# Edits to an antibody Fv against a sigma-54 factor interaction domain-containing protein

The starting design is an antibody Fv that sits with both chains against its target, a sigma-54 factor interaction domain-containing protein from Enterobacteriaceae, possibly a single domain of it. Every structure and effect described here comes from a computed assessment of the interface, not from measurement.

Target: MRRGSIPALVNNKLRSLEKRFSTRLKIDDDALARLVSCAWPGNDFELYSVIENLALSSDNGRIRVSDLPEHLFTEQATDDVSATRLSTSLSFAEVEKEAIINAAQVTGGRMQEMSALLGIGRTTLWRKMKQHGIDAGQFKRRV

Starting design: VH: EVQLVESGGGLVQPGGSLRLSCAASGYTLRYQFHNWVRQAPGKGLEWMGWIHPLLSLIIYADSVKGRFTFSLDTSKSTAYLQMNSLRAEDTAVYYCARQKLPYGFRYWGQGTLVTVSS VL: DIQMTQSPSSLSASVGDRVTITCKASQNLYTTLAWYQQKPGKAPKALIYSAKRLLSGVPYRFSGSGSGTDFTLTISSLQPEDFATYYCQQALTQIFTFGQGTKVEIK

This is the structural model for those sequences.
């Protein structure tokens, strides 16, 4: 994922969520700048997962820099990893897995909705879920 | 600053009804998972369910489904828990909690005590 | 529904001790588990999300580990302010389940 594409990806995702939920969403310039500066080991999947979570648990539909998940600032990939950070660090594969699990939680495991949320084809999603050992059936909501 | 304040607890007889309020400040209810959690005296935490206005979804735990109802008044920034057909085992401190993704239940009220006894 | 079982139900320890609390789930949670601290007469406070990520302001003596069905909360050097009851919570489904709690008493 190129850093230059992150502003467009964020804005496109926010517009999609506004349409989906019939609401207004806004991101502050300094929050967007922080997202551009972050390492995104889970690529578009991780970014979209973060944006969805912000929309579903924001204070007032406005995303400020203080609303960004704290682990983005403390778990950034660097060359200098301490022993303490090793116990809390996630591999690139684990970050992708977390993003898929988050999409499953939000959608109740519905594959078509997960595909739309993650921005990938259903066949690609199925393959990644098999690779990660994720069972979509676990996320079904009781009505 | 995000704050949640429960009110409406008290003594009620078995079979009675009571409505609890959760007054919220520092945020807009529309964008939130509003959870209710109860704790019987000397016991652990029991999740009761949530309501999310933006998702237009309400989920109840089996233990309260059919007897309890969640609602919101966004103009008053207040979540409501309507409890009907109360039983002695419903005696508990009742909390409202806001789920903040990805952090879980980040914000809690102080709780309000409901005592169900004759 | 997912059942959550904590061990032990209670423990007593001295200041400076390493304390370990375990949580077992009836289903694979992956890493979708949270830990909470509750002091007497107070609302619970979130400590850890996603099995091992500390919330801001939580002392580094707290750590979480595990995945799948077996999870652990560790306090590396117990302090007097850590007297509390600790709860795990599954966050995999949006039908949340708490463990029964572990009461930590300071000798």
């Amino acid at each position: 994922m190129r850093r230059g594409s992150i502003p467009a990806l964020v804005n496109n995702k926010l517009r999609s969520l506004e349409k989906r939920f019939s609401t207004r969403l806004k991101i502050d310039d300094d929050a967007l700048a922080r997202l551009v500066s972050c390492a995104w080991p889970g690529n578009d999947f991780e970014l979209y997962s973060v944006i969805e979570n912000l929309a579903l648990s924001s204070d007032n539909g406005r995303i400020r820099v203080s609303d960004l998940p704290e682990h983005l600032f403390t778990e950034q990939a660097t060359d200098d990893v301490s022993a303490t950070r090793l116990s809390t660090s996630l591999s690139f594969a684990e970050v992708e897995k977390e993003a898929i699990i988050n999409a499953a939680q939000v959608t109740g495991g519905r594959m078509q909705e997960m595909s739309a949320l993650l921005g990938i084809g259903r066949t690609t999603l199925w393959r990644k879920m098999k690779q990660h050992g994720i069972d979509a059936g676990q996320f079904k909501r009781r009505v | 600053e995000v704050q949640l304040v429960e009110s409406g607890g008290g003594l009620v007889q078995p079979g009675g009804s009571l409505r609890l309020s959760c007054a919220a400040s520092g945020y807009t209810l529309r964008y939130q998972f509003h959870n209710w959690v109860r704790q019987a005296p000397g016991k652990g935490l029991e999740w009761m369910g949530w309501i999310h206005p933006l998702l237009s979804l309400i989920i109840y735990a089996d233990s309260v489904k059919g007897r309890f109802t969640f609602s919101l008044d966004t103009s008053k920034s207040t979540a409501y828990l309507q409890m009907n057909s109360l039983r002695a085992e419903d005696t508990a401190v009742y909390y409202c909690a806001r789920q903040k993704l990805p952090y879980g239940f980040r914000y809690w009220g102080q709780g309000t005590l409901v005592t169900v006894s004759s | 529904d997912i059942q959550m079982t904590q061990s032990p139900s209670s423990l007593s320890a001295s200041v400076g001790d390493r304390v370990t609390i375990t949580c077992k789930a009836s289903q694979n949670l992956y890493t979708t588990l949270a830990w909470y601290q509750q002091k007497p007469g107070k609302a619970p406070k979130a400590l850890i999300y996603s099995a091992k990520r500390l919330l801001s302001g939580v002392p580094y003596r707290f750590s979480g580990s595990g995945s799948g069905t077996d999870f652990t909360l560790t306090i590396s050097s117990l302090q007097p302010e850590d007297f509390a009851t600790y709860y795990c919570q599954q966050a995999l489904t949006q039908i949340f389940t708490f463990g029964q709690g572990t009461k930590v008493e300071i000798k």

H: and L: mark the binder's heavy and light chains, and unprefixed residues belong to the target. Numbering is sequential along each chain.

The heavy chain covers Phe21, Thr23 and the stretch from Leu56 to Gly61, with CDR-H3 reaching the acidic Asp67 and Glu70. The light chain meets His71, the helix from Lys97 to Gln105, and the C-terminal segment around Gln138. This design is the first baseline.

## H:Tyr31Asp + H:Leu57Ile + L:Tyr30Gln + L:Ser50Glu

The calculation strongly disfavors this mutant. In the baseline, H:Tyr31 lies against Thr23, Asn60 and Gly61, L:Tyr30 against Lys97, Ile101, Ile134 and Gln138, and H:Leu57 against Arg141; L:Ser50 has no consistent partner. The mutant cannot be placed reliably. Losing two aromatic rings is a plausible cause, but no edit is isolated.

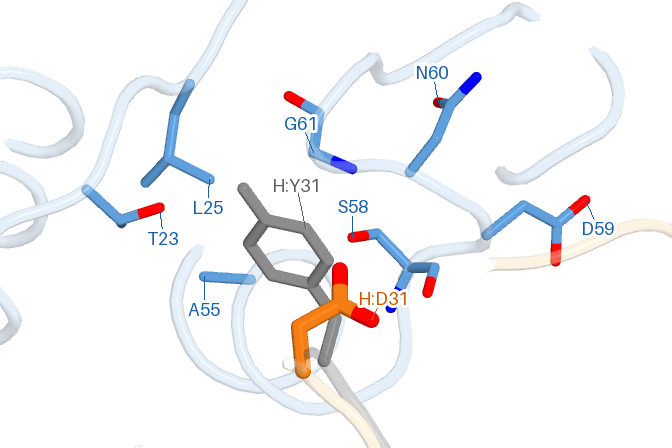
H:Tyr31Asp overlaid on the baseline pose, with the old side chain gray, the new one orange, and target residues including Thr23, Asp59 and Asn60 blue. Here and below, any dashes link polar atoms that lie close in one sampled model; only those that persist from model to model count as bonds in the text.

## H:Tyr103His

This CDR-H3 edit is favored by the calculation and enters the baseline. Histidine, a smaller polar ring, keeps tyrosine's packing against Pro69 and Glu70 and its hydrogen bond to the Glu70 backbone. Elsewhere, H:Arg30 gains a hydrogen bond to Thr23, while salt bridges to Arg142 disappear. The unchanged local contacts do not explain the gain.

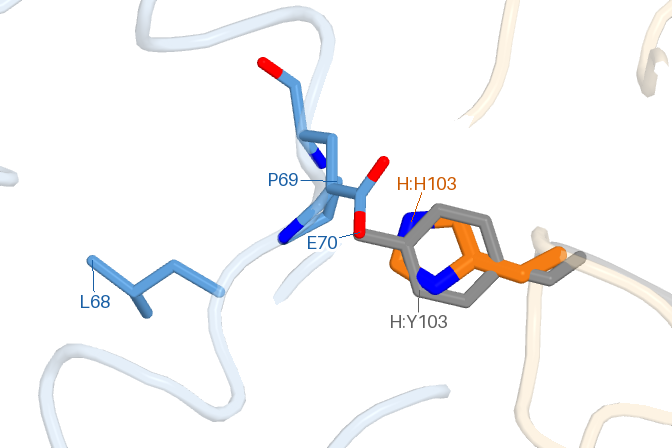
H:Tyr103His beside Leu68, Pro69 and Glu70.

## H:Tyr31His + H:His103Asn + L:Tyr30Ser + L:Leu92Thr

Together these edits are heavily disfavored, and no dependable pose emerges. Each shrinks a side chain that rests on the target, including L:Leu92 against Gln138 and Phe139. The combined loss of packing may be responsible, though the individual effects cannot be separated.

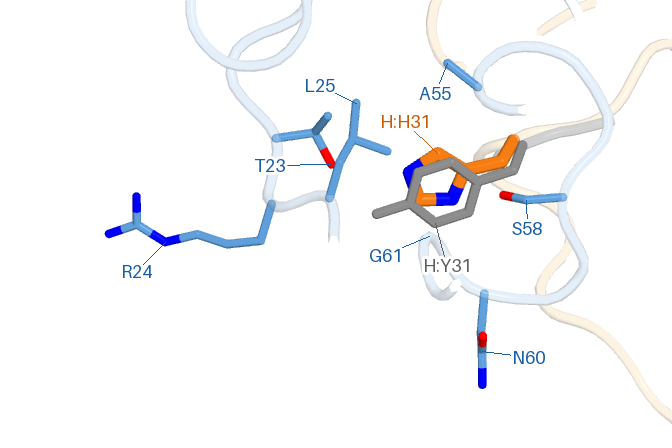
H:Tyr31His overlaid on the baseline pose near Thr23, Asn60 and Gly61.

## H:Tyr31Leu + H:Leu54Lys + H:His103Tyr + L:Leu55Phe

The calculation disfavors this combination by a wide margin. Leucine at H:31 cannot form tyrosine's side-chain hydrogen bonds and only grazes Ser57. Lysine at H:54 introduces a charge and gives up the nonpolar contact with Phe21. The restored H:Tyr103 retains only Pro69, and L:55 stays marginal to Glu70. The pose shifts, plausibly because the hold around Thr23 loosens.

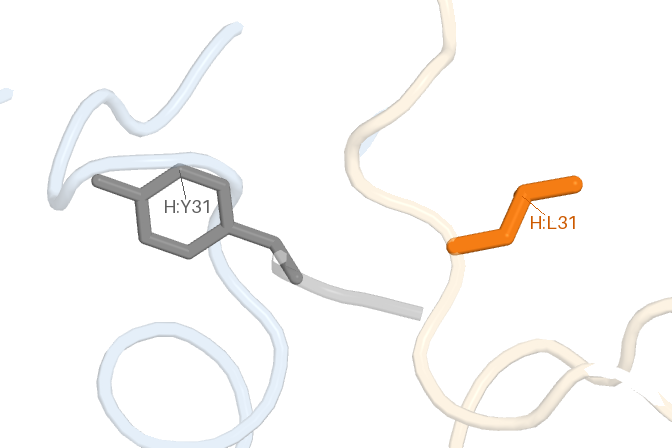
H:Tyr31Leu, with the baseline binder overlaid on the mutant pose.

## L:Leu92Asn

Asparagine at this CDR-L3 position is disfavored. Leucine packs against Gln138 and Phe139, and its backbone hydrogen-bonds to Gln105. Asparagine, similar in size but polar, keeps no stable contact, and the binder shifts. The site appears to suit a nonpolar side chain.

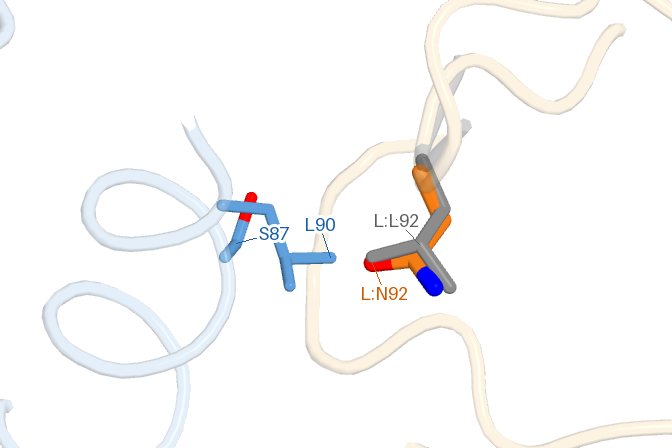
L:Leu92Asn near Ser87 and Leu90, with the baseline binder overlaid on the mutant pose.

## L:Leu92Phe

The calculation also disfavors phenylalanine here. Although nonpolar, it loses leucine's contacts, and the backbone bond from L:Asn28 to Gln138 goes too. Hydrophobicity alone seems insufficient, and the larger, rigid ring may fit poorly beside Phe139.

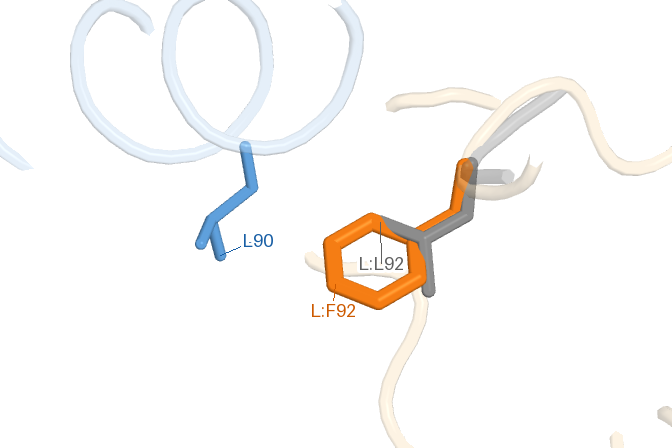
L:Leu92Phe near Leu90, with the baseline binder overlaid on the mutant pose.

## L:Leu92Glu

Glutamate is strongly disfavored. The binder adopts a different pose, in which L:Glu92 forms salt bridges with Arg127 and Lys128. A charge is probably poorly tolerated against Phe139, and the new ion pairs do not appear to compensate for leaving the original arrangement.

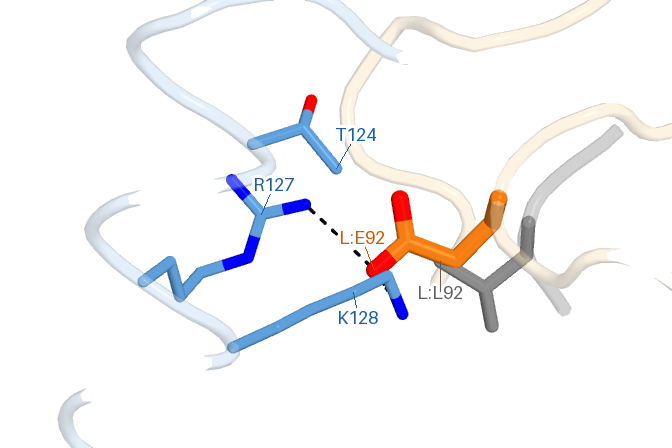
L:Leu92Glu with Thr124, Arg127 and Lys128, the baseline binder overlaid on the mutant pose.

## L:Gln94Phe

This CDR-L3 edit is sharply disfavored by the calculation. The baseline glutamine only brushes Gln105 and Arg141, yet the mutant has no reliable pose. Such light contacts do not explain the effect, although crowding by the ring is possible.

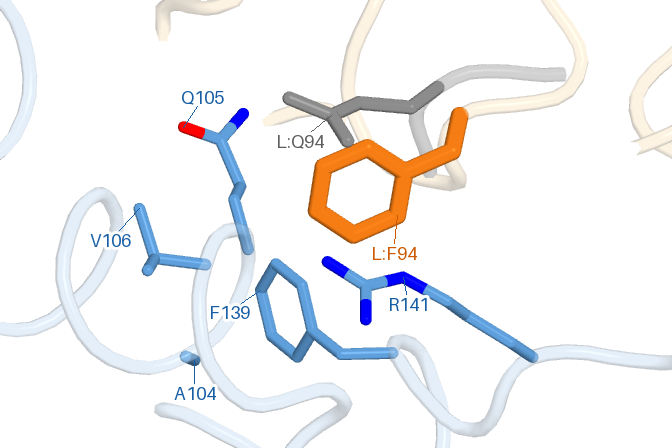
L:Gln94Phe overlaid on the baseline pose near Gln105, Val106, Phe139 and Arg141.

## H:Phe33Leu

The calculation strongly disfavors leucine at this CDR-H1 position. Phenylalanine lightly touches Leu56, whereas leucine grazes Gln105 in a shifted pose, and H:Tyr31 loses contacts with Arg24, Ser57 and Asn60. The ring may support the loop's shape more than it engages the target.

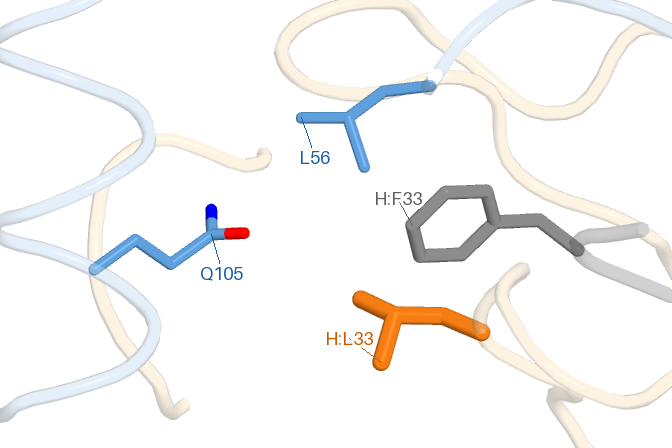
H:Phe33Leu with Leu56 and Gln105.

## L:Tyr30Val

This CDR-L1 mutant is disfavored. Valine still packs against Lys97 and Ile101 but loses Ile134, Gln138 and the hydrogen bond to the Asp135 backbone. New contacts nearby, such as L:Thr32 with Ile101, do not make up the difference. Tyrosine's length and hydroxyl probably let it bridge the helix and the C-terminal segment.

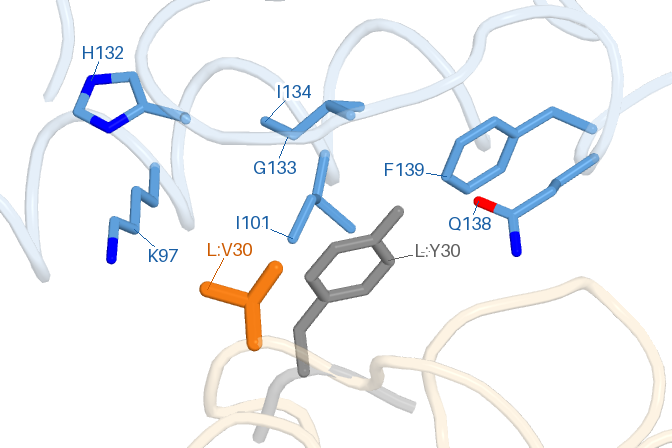
L:Tyr30Val among Lys97, Ile101, Ile134 and Gln138.

## H:Thr28Asp + H:Tyr31His + L:Thr32Ser + L:Ala91Asn

The calculation favors this mutant, and all four edits join the baseline. H:Asp28 keeps packing against Asn60 and hydrogen-bonds to its backbone, although it sits near the like-charged Asp59. H:His31 preserves the bond to Thr23 and extends the backbone pairing from Ser57 to Ser58. L:Ser32 remains peripheral, and L:Asn91 retains the backbone bond to Gln105.

Elsewhere, L:Thr93 gains contacts with Gln105 and Phe139, while H:Arg98 loses its salt bridge to Asp59. No single edit can be credited, and H:Tyr31His also appears in a heavily disfavored combination above.

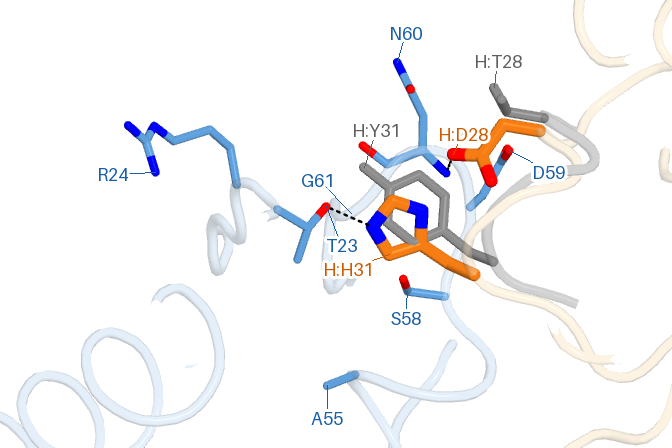
H:Tyr31His and H:Thr28Asp beside Thr23, Ser58, Asp59 and Asn60.

## H:His103Arg

Arginine is favored by the calculation and is carried forward. It keeps the packing against Pro69, forms a salt bridge with Glu70, and hydrogen-bonds to the backbones of Asp67 and Leu68, while H:Arg106 gives up its own bridge to Glu70. A long cationic side chain with several hydrogen-bond donors seems well matched to this acidic patch.

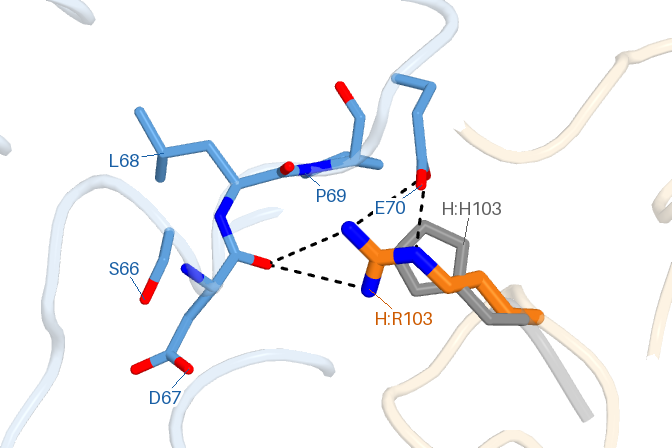
H:His103Arg with Asp67, Leu68, Pro69 and Glu70.

## L:Tyr49Asn

This framework edit is heavily disfavored. Tyrosine hydrogen-bonds to the His71 side chain and to the backbones of Glu70 and His71. Asparagine makes no lasting contact, probably because it is too short to reach. H:Lys100 also loses its hold on Ser57.

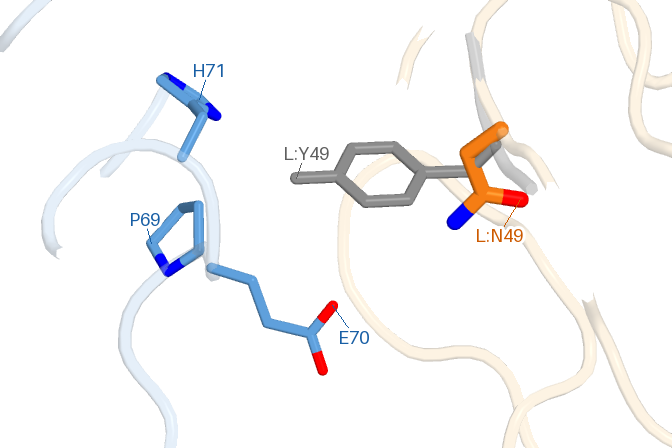
L:Tyr49Asn with Pro69, Glu70 and His71.

## H:Phe33Ile

The calculation disfavors isoleucine by a large margin. The faint contact with Leu56 disappears, and H:His31 loses its backbone pairing with Ser57 and Ser58. Both aliphatic replacements thus disturb H:31, supporting the inference that the aromatic ring positions CDR-H1.

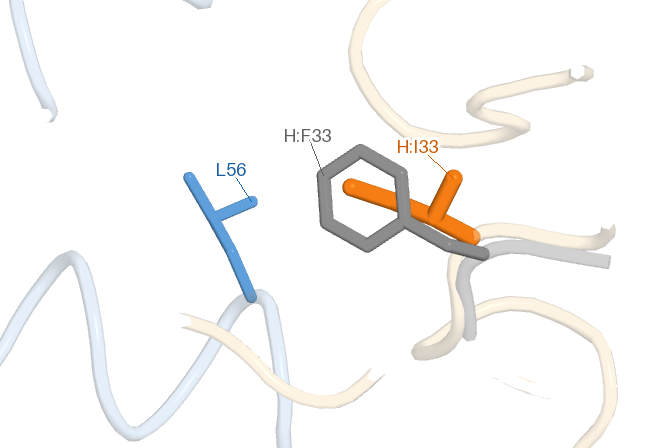
H:Phe33Ile near Leu56.

## L:Ser32Asp

Aspartate at this CDR-L1 position is strongly disfavored. Serine only skims Ile101; aspartate has no consistent partner, and the pose shifts. A negative charge may be unwelcome beside nonpolar Ile101 and acidic Glu98, but the contacts do not establish this.

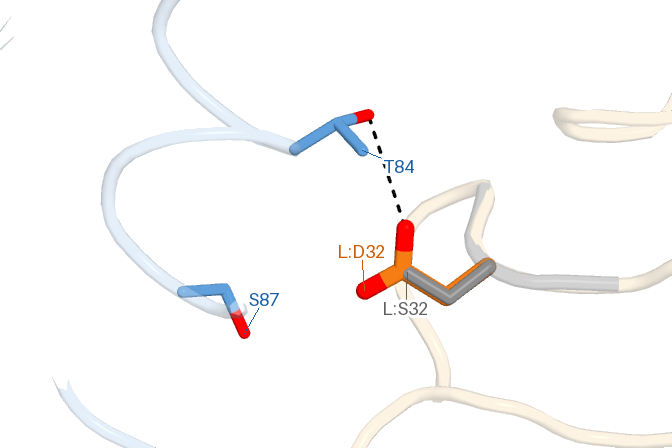
L:Ser32Asp near Thr84 and Ser87, with the baseline binder overlaid on the mutant pose.

## The resulting design and the target's preferences

The best design carries H:Thr28Asp + H:Tyr31His + H:Tyr103Arg + L:Thr32Ser + L:Ala91Asn. The calculation strongly favors it over the start and models its interface with confidence.

Final design: VH: EVQLVESGGGLVQPGGSLRLSCAASGYDLRHQFHNWVRQAPGKGLEWMGWIHPLLSLIIYADSVKGRFTFSLDTSKSTAYLQMNSLRAEDTAVYYCARQKLPRGFRYWGQGTLVTVSS VL: DIQMTQSPSSLSASVGDRVTITCKASQNLYTSLAWYQQKPGKAPKALIYSAKRLLSGVPYRFSGSGSGTDFTLTISSLQPEDFATYYCQQNLTQIFTFGQGTKVEIK

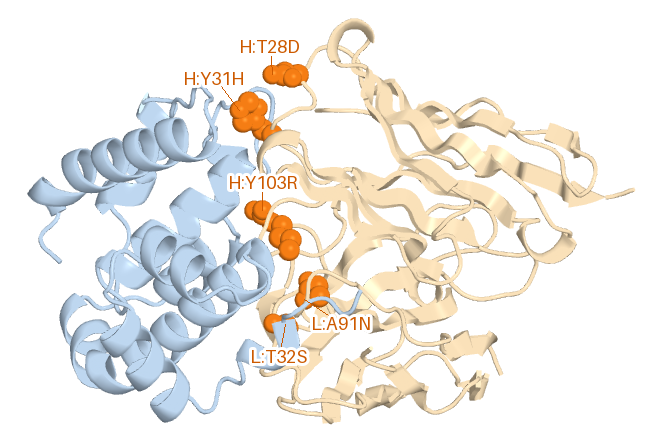
The whole final complex, with the target pale blue, the binder pale orange, and side chains that differ from the start as orange spheres.

On the heavy chain, the predictions favor arginine at H:103, over histidine and then tyrosine, facing the acidic stretch from Asp67 to Glu70. The favored designs keep a hydrogen-bonding ring at H:31 beside Thr23, phenylalanine at H:33, and leucines at H:54 and H:55 against Phe21.

On the light chain, they favor tyrosine at L:30 to span Ile101 and Gln138, tyrosine at L:49 to reach His71, and leucine at L:92 against Phe139.

The predictions argue against shortening those tyrosines, placing polar, charged or aromatic residues at L:92, and introducing aspartate at L:32 or phenylalanine at L:94. Sparse contact does not mark a position as free to change: H:33, L:32 and L:94 hardly meet the target when edited, yet single edits there carry large computed penalties.